The residue to notice first on this patch of the target, the bacterial protein ApaG, is a loop tyrosine, which offers both an aromatic ring and a polar hydroxyl. The binder is an antibody Fv, and its two chains, VH and VL, are each numbered sequentially.

Target sequence: MPNYKLQVEVVPQYLPEQSDPAGDLYTFAYSITILNTGDIAAQVISRSWSVNDANGLHEKIKGLGVVGYQPLLQPGEKFQYTSGTRLRTPTGTMHGSYFCVAEDGEKFDVDIPMFVLDALSNESGKRNLH
Starting design: VH: EVQLVESGGGLVQPGGSLRLSCATSGFTLSDAFMSWVRQAPGKGLVWIGEVLGKRGITNYTPSLKDQFTISRDNAKNTLYLQMNSLRAEDTAVYYCTRALFKYGKHWTLVLAYWGQGTLVTVSS VL: DIQMTQSPSSLSASVGDRVTITCRASQDISDNLNWYQQKPGKAPKLLIYYASSLQSGVPSRFSGSGSGTDFTFTISSLQPEDIATYYCQQYVGGPYTFGQGTKLEIK

Here is the predicted structure of the unmutated complex.
């Protein structure tokens, strides 16, 4: 039985120059690496994101592909891309999944583990405790 | 105001090494998405590679990966391009660029700011 | 790598003419395409992103269209200051590749 496995790494970053805190607008980039750690080629077909801000607002984003592309990854191949999102609060979280199809027709989901969006992480010194 | 100023170009012999600098101001370099792009005389633009954000993740055009290294000194607001084993085909103007996200149908990345470039000539 | 092919490689036109440049991608890039202008002796300048979105401060005579693999860049009424080489660039994944350029000259 083939091993259907894509590994996902996410690196988030706050973009202060492309944000407007006075207008409750906080822009973040997230850089993603998708690595086929399985033994069969697989194509990323669509993405699903859950975005949560500090006020408890939950938004879902779904779409075909990633940055306009549906990469087909051979075993050991990777695809890297950077995208963005916007929050009304200086902190929040994202998590999601990719819907994938292997070259044998098998369908599987790949979890994107939750990561924190934090506009306050650039402050000098120590983080404030609650 | 964003400024990018490349320096360190000049004449170098084949097989030599050279380090280019890009002095940056008007933004926080450690947060930025930076690239190097080159242009041989009379030729088109070639993307060399990038350094991304706080973690400094680097990516390169595969054919150039073993020859070039992108680094930065965030305390000095300076981006570097280390070039090794230079050949005549590496003769070009080298540009430092800063990428920004633009919003349209969804988020996209554009090379929004460019320096004036620095000329590297590889010749005996 | 995604290859970008521009056509024509050079062209001459008169002030006031409508100028059209095309760009073809080797695979579907949706609308992830930028257009840059490079005037002689200068660094490139972003004109259009996302195939058709005009960068701030760029005159409205510049426009872009297309999606998938075929893209068009248009100058509706050529001006003397539009002498430049124009480059398309895909942004889907690394390496981010440019077309070979189209050199535009005034007759």
């Amino acid at each position: 039985m083939p091993n259907y496995k894509l590994q996902v790494e996410v690196v988030p970053q706050y973009l202060p120059e492309q944000s407007d805190p006075a207008g409750d607008l906080y822009t973040f980039a997230y850089s993603i690496t998708i690595l086929n750690t399985g033994d069969i080629a697989a194509q990323v077909i669509s993405r699903s994101w859950s975005v949560n801000d500090a006020n408890g607002l939950h938004e879902k984003i779904k779409g075909l592909g990633v940055v306009g592309y549906q990469p087909l990854l051979q075993p050991g191949e990777k695809f890297q891309y950077t995208s963005g999102t916007r929050l009304r609060t200086p902190t929040g979280t994202m998590h999601g999944s990719y819907f994938c199809v292997a070259e044998d027709g098998e369908k599987f989901d790949v979890d994107i583990p939750m990561f924190v969006l934090d506009a306050l992480s650039n402050e000098s010194g120590k983080r404030n405790l609650h | 105001e964003v400024q990018l100023v490349e320096s360190g170009g000049g004449l170098v012999q084949p097989g030599g090494s050279l380090r280019l600098s890009c002095a940056t101001s008007g933004f926080t370099l450690s947060d930025a998405f930076m690239s190097w792009v080159r242009q041989a005389p009379g030729k088109g633009l070639v993307w060399i590679g990038e350094v991304l954000g706080k973690r400094g993740i680097t990516n390169y055009t595969p054919s150039l990966k073993d020859q070039f290294t992108i680094s930065r000194d965030n305390a000095k607001n300076t981006l570097y391009l280390q070039m090794n084993s230079l050949r005549a085909e590496d003769t070009a103007v080298y540009y430092c660029t800063r990428a920004l996200f633009k919003y349209g149908k969804h988020w996209t990345l554009v090379l929004a700011y460019w320096g004036q470039g620095t000329l590297v000539t590889v010749s005996s | 790598d995604i290859q970008m092919t521009q056509s024509p490689s050079s062209l001459s036109a008169s002030v006031g003419d409508r100028v059209t440049i095309t760009c073809r991608a080797s695979q579907d890039i949706s609308d992830n395409l930028n257009w840059y202008q490079q005037k002689p002796g200068k660094a490139p300048k972003l004109l259009i992103y996302y195939a058709s979105s005009l960068q701030s401060g760029v005159p409205s005579r510049f426009s872009g269209s297309g999606s998938g693999t075929d893209f068009t860049f248009t100058i509706s009424s050529l001006q003397p200051e539009d002498i430049a080489t124009y480059y398309c660039q895909q942004y889907v994944g690394g390496p981010y590749t440019f077309g070979q350029g189209t050199k535009l000259e005034i007759k």

That tyrosine is Y69. It shares a loop with V67 and G68, and in the starting model VL meets it with Q27 and V92. VH covers neighboring strands, where V11, Q13, L15, A29, S83 and G84 form a mixed nonpolar and polar surface, and its R98 pairs with the target's acidic E17. Structures and binding outcomes here all come from a structure prediction model, not from measurement, so whether any design really binds is unknown. The starting design is the first current lead.

Could S30->L in VL give the binder a tighter hold on the target? S30 sits in CDR-L1, against the target's G68.
Prediction: no, a looser hold. The current lead stays. The model finds no clear placement for L30, and the G68 contact is lost. Perhaps a bulky, nonpolar leucine suits this spot less well than a small, polar serine.

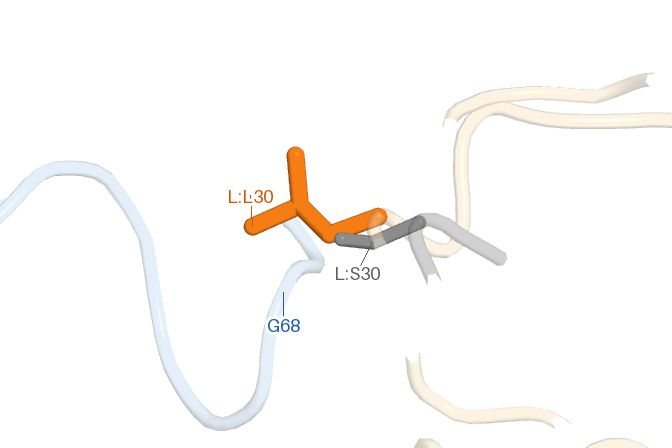
Close-up of VL S30->L beside the target's G68, with the old side chain gray, the new one orange and the target blue. Only one of the repeated predictions is pictured each time, with dashes for its possible hydrogen bonds; the description keeps to bonds found in a majority of the models.

Is G53->Q in VH likely to strengthen binding? G53 lies in CDR-H2 and makes only slight contact with the target's Q13.
Prediction: no, probably neutral. The current lead stays. Q53 rests on V11 and Q13 and hydrogen-bonds to S31 and the backbone of V11, but nearby K54 loses its hydrogen bond to N122. The gains and the loss may roughly cancel.

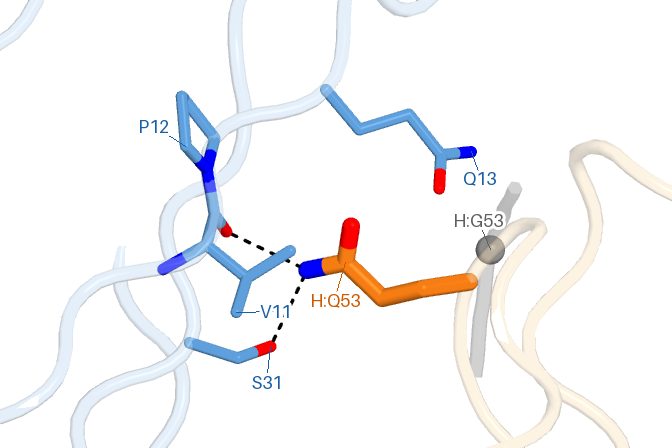
Close-up of VH G53->Q with the target's V11, P12, Q13 and S31.

Does F101->G in VH improve complementarity at the interface with the target? F101, in CDR-H3, lies against the target's L15, A29, T82 and S83, and its backbone hydrogen-bonds to Q18.
Prediction: no, binding worsens. The current lead is unchanged. G101 has no reliable position in the model. Glycine has no side chain to cover the nonpolar surface F101 was touching, which may be the cost.

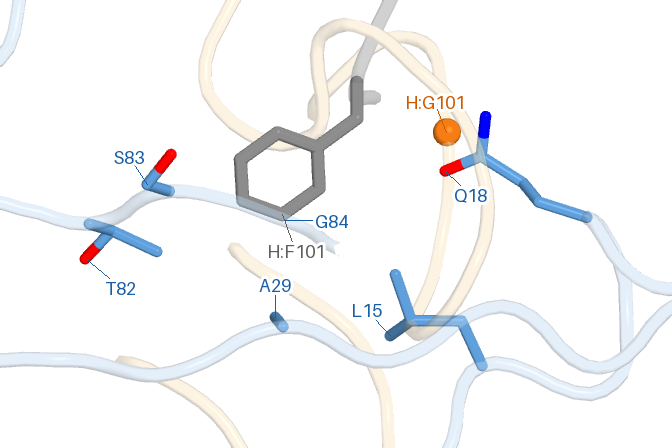
Close-up of VH F101->G, laid onto the earlier design's pose, with the target's L15, Q18, A29, T82, S83 and G84.

I'd be much obliged if you could tell me whether W107->Q in VH improves the affinity of this binder for the target. W107, also in CDR-H3, spreads over the target's T27, G84, T85 and R86, and its side chain hydrogen-bonds to the backbone of G84.
Prediction: no, affinity drops. The current lead stays. Q107 is not placed with confidence. Glutamine can hydrogen-bond, but it lacks tryptophan's broad aromatic surface, a likely reason for the loss.

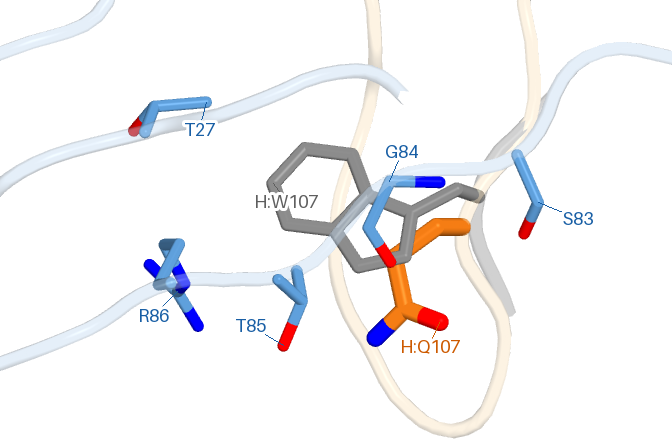
Close-up of VH W107->Q with the target's T27, S83, G84, T85 and R86.

Where does the L100->M mutant of VH land relative to the current lead? L100 is a CDR-H3 residue resting on the target's Q18.
Prediction: above it. This mutant becomes the current lead. M100 still rests on Q18, while the backbone of K54 gains a hydrogen bond to Q13. Methionine is also nonpolar but more flexible, which may help; the contacts don't settle the matter.

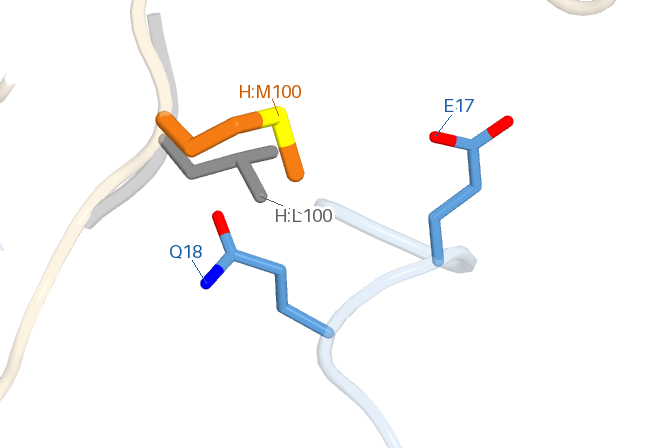
Close-up of VH L100->M with the target's E17 and Q18.

Does H106->E in VH do anything to binding at all? In the current lead, H106 of CDR-H3 sits against the target's V67.
Prediction: yes, it weakens it. The replacement is dropped. E106 forms a salt bridge with the target's R47, but its contact with V67 disappears. The new charge pairing apparently doesn't repay that loss.

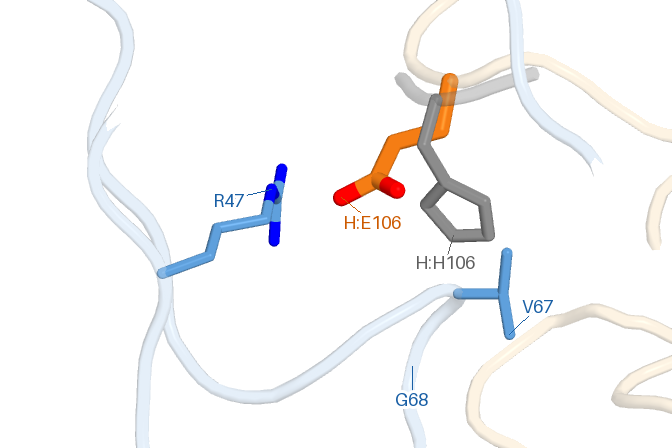
Close-up of VH H106->E with the target's R47, V67 and G68.

Could F101->T in VH give a tighter hold? F101 still covers the target's L15, A29, T82 and S83, with its backbone bonded to Q18.
Prediction: no, a much looser hold. The current lead stays. T101 has no dependable placement. Threonine is smaller and more polar than phenylalanine, so it probably covers this surface poorly.

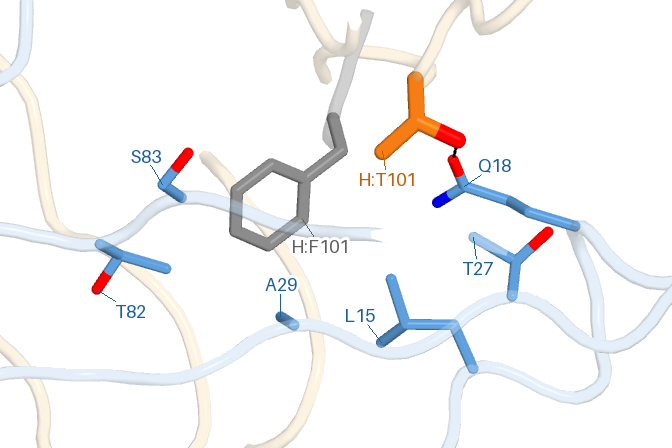
Close-up of VH F101->T with the target's L15, Q18, T27, A29, T82 and S83.

Is R55->V in VH likely to strengthen binding? R55, in CDR-H2, lies along the target's V11 in the current lead.
Prediction: no, it probably weakens it. The current lead keeps its arginine. V55 still touches V11, and F33 picks up Q13 but lets go of T82. Keeping the V11 contact evidently isn't enough, and the shift at F33 may be part of the cost.

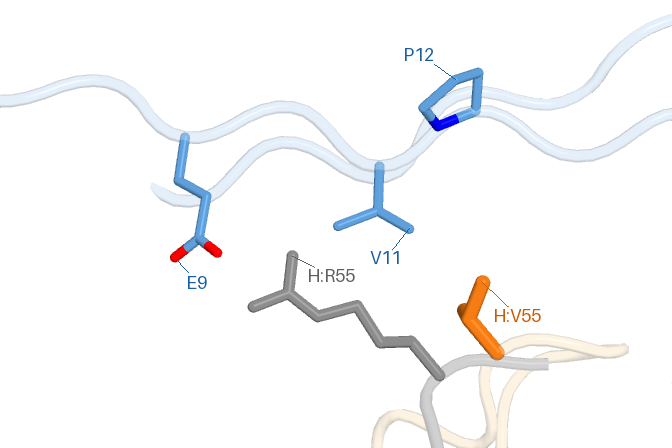
Close-up of VH R55->V with the target's E9, V11 and P12.

Does V92->E in VL improve complementarity? V92, in CDR-L3, sits against the target's Y69.
Prediction: no, binding worsens greatly. The current lead stays. E92 can't be placed with confidence. A negative charge is probably a poor substitute for a nonpolar side chain beside the tyrosine.

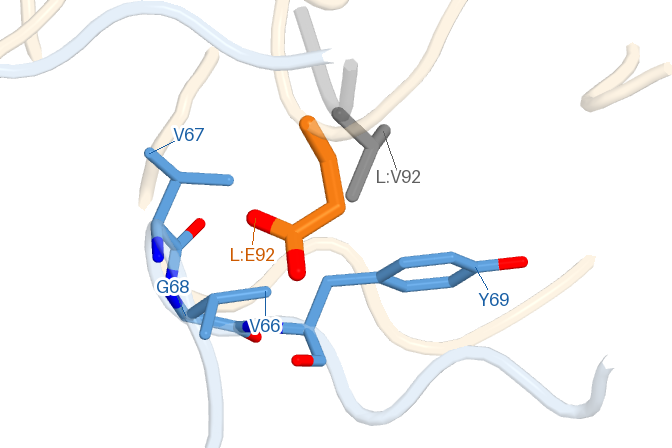
Close-up of VL V92->E, laid onto the earlier design's pose, with the target's V66, V67, G68 and Y69.

I'd be obliged to know whether F101->V in VH improves affinity. The phenylalanine's contacts are as before: the target's L15, A29, T82 and S83, plus the backbone bond to Q18.
Prediction: no, affinity drops sharply. The current lead is kept. V101 is left without a trustworthy pose. Valine is nonpolar but considerably smaller, so size seems to matter here as well as polarity.

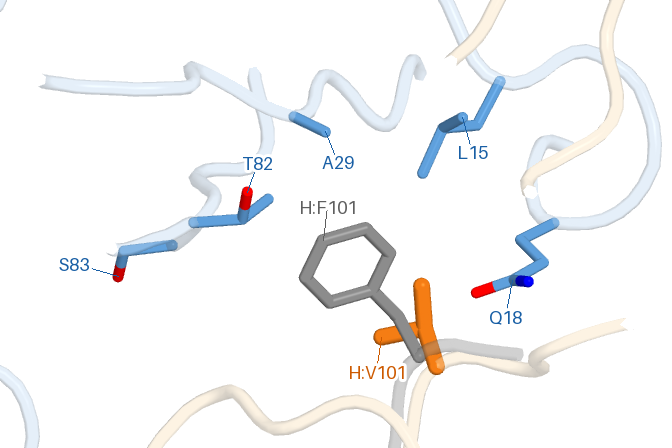
Close-up of VH F101->V with the target's L15, Q18, A29, T82 and S83.

Where does the H106->I mutant of VH land? H106 touches the target's V67.
Prediction: far below the current lead, which stays. I106 has no clear pose, and the V67 contact goes with it. A nonpolar side chain might have been expected to suit a valine, so the contacts leave this result unexplained.

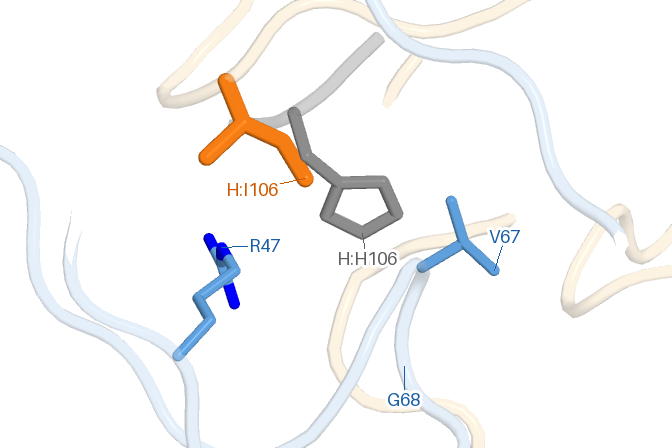
Close-up of VH H106->I with the target's R47, V67 and G68.

Does R55->G in VH do anything to binding? R55 again starts out against the target's V11.
Prediction: yes, it strengthens it. This mutant is the new current lead. G55 hardly meets V11, but F33 and K54 now both rest on Q13. Removing the long, charged side chain may let these neighbors settle closer.

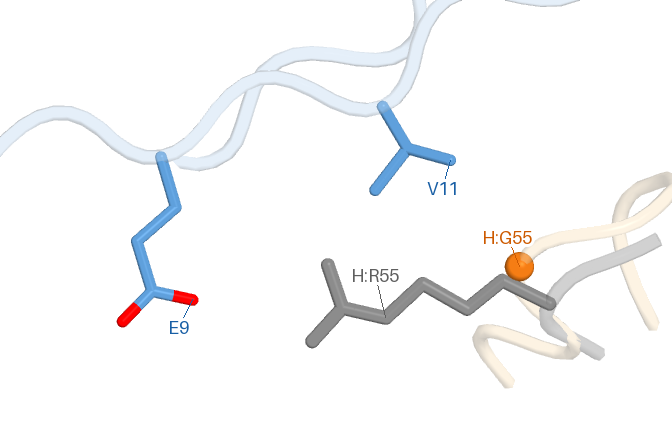
Close-up of VH R55->G with the target's E9 and V11.

Could D31->T in VH give a tighter hold? D31, in CDR-H1, hydrogen-bonds to the target's Q13 through its backbone.
Prediction: no, a far looser hold. The current lead stays. T31 keeps the same backbone bond, so the listed contacts don't explain the drop. The loss of aspartate's negative charge is one possible cause.

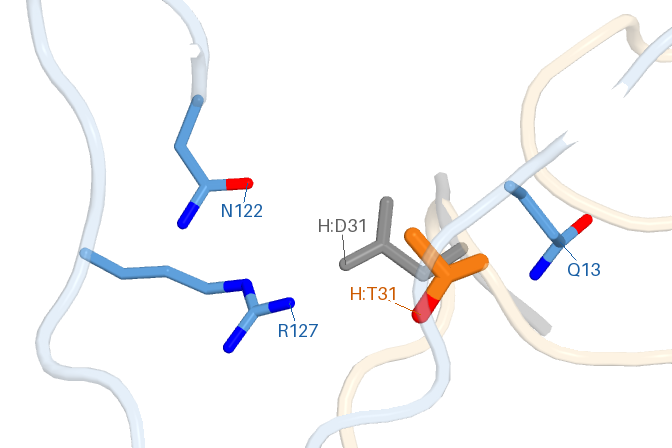
Close-up of VH D31->T with the target's Q13, N122 and R127.

Is F101->L in VH likely to strengthen binding? F101 still spans the target's L15, A29, T82 and S83, with its backbone bonded to Q18.
Prediction: yes, likely. This mutant takes over as the current lead. L101 keeps L15, A29, S83 and the Q18 bond, giving up only T82. F33 adds L15, and W107 trades its side-chain bond to the backbone of G84 for a backbone bond to S83. Leucine is perhaps large and nonpolar enough to hold the surface while its neighbors adjust.

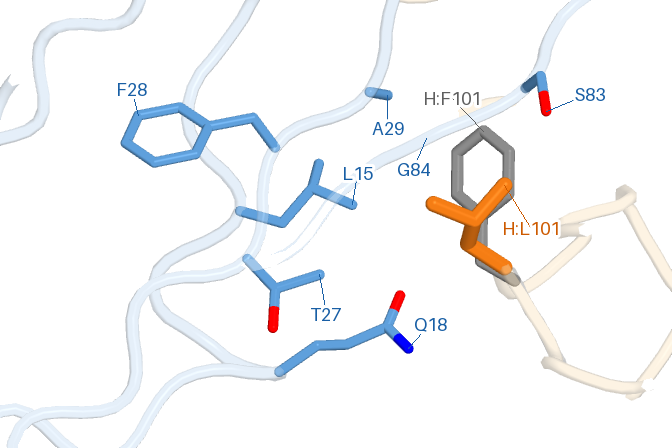
Close-up of VH F101->L with the target's L15, Q18, T27, F28, A29, S83 and G84.

Does G53->N in VH improve complementarity? G53 makes only slight contact with the target's Q13.
Prediction: no, binding worsens. The current lead stays. N53 reaches V11 and hydrogen-bonds to S31, I57 gains V11, and W107 regains its bond to the backbone of G84. Against that, K54 leaves Q13, W107 loses its backbone bond to S83, and VL V92 leaves V67. Those losses may outweigh the gains.

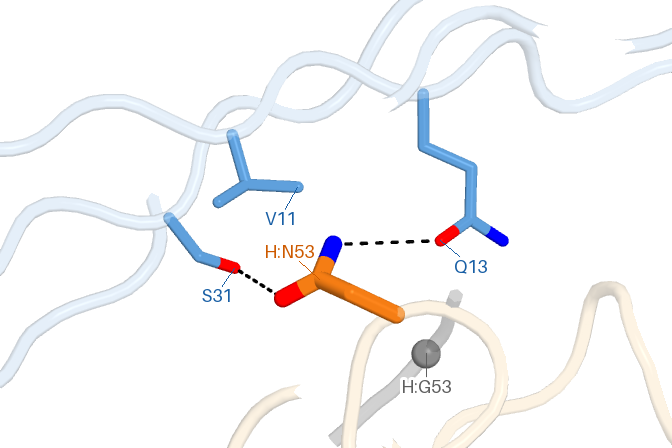
Close-up of VH G53->N with the target's V11, Q13 and S31.

The best design overall carries three VH replacements, L100->M, R55->G and F101->L, and is predicted to bind far better than the starting design.

Best design: VH: EVQLVESGGGLVQPGGSLRLSCATSGFTLSDAFMSWVRQAPGKGLVWIGEVLGKGGITNYTPSLKDQFTISRDNAKNTLYLQMNSLRAEDTAVYYCTRAMLKYGKHWTLVLAYWGQGTLVTVSS VL: DIQMTQSPSSLSASVGDRVTITCRASQDISDNLNWYQQKPGKAPKLLIYYASSLQSGVPSRFSGSGSGTDFTFTISSLQPEDIATYYCQQYVGGPYTFGQGTKLEIK

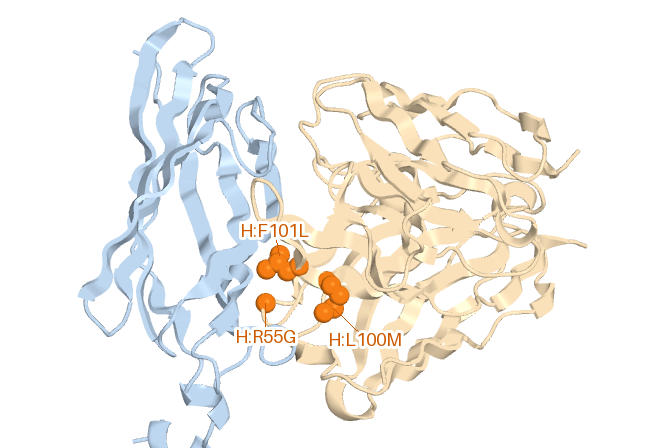
The whole complex, target pale blue and binder pale orange, with the side chains that differ from the start as orange spheres.

What does this target want from a binder? The predictions favor a large, nonpolar side chain at VH 101, over L15 and A29: leucine does better than phenylalanine, while glycine, threonine and valine all do worse. They favor tryptophan over glutamine at VH 107, and methionine over leucine at VH 100, beside Q18.

At VH 55 they favor glycine, with both arginine and valine doing less well. Glycine also holds its place at VH 53, where glutamine is neutral and asparagine is worse, so extra polar contacts there are no sure gain. Aspartate at VH 31 and histidine at VH 106 look worth keeping, though the contacts don't fully say why.

Near Y69, the predictions favor nonpolar valine at VL 92 and advise against an acid; at VL 30, by G68, they favor serine over bulky leucine. VH R98 pairing with E17, VL Q27 bonding to Y69 and VL N32 bonding to the backbone of V67 also appear in the best model, but no replacement tests them.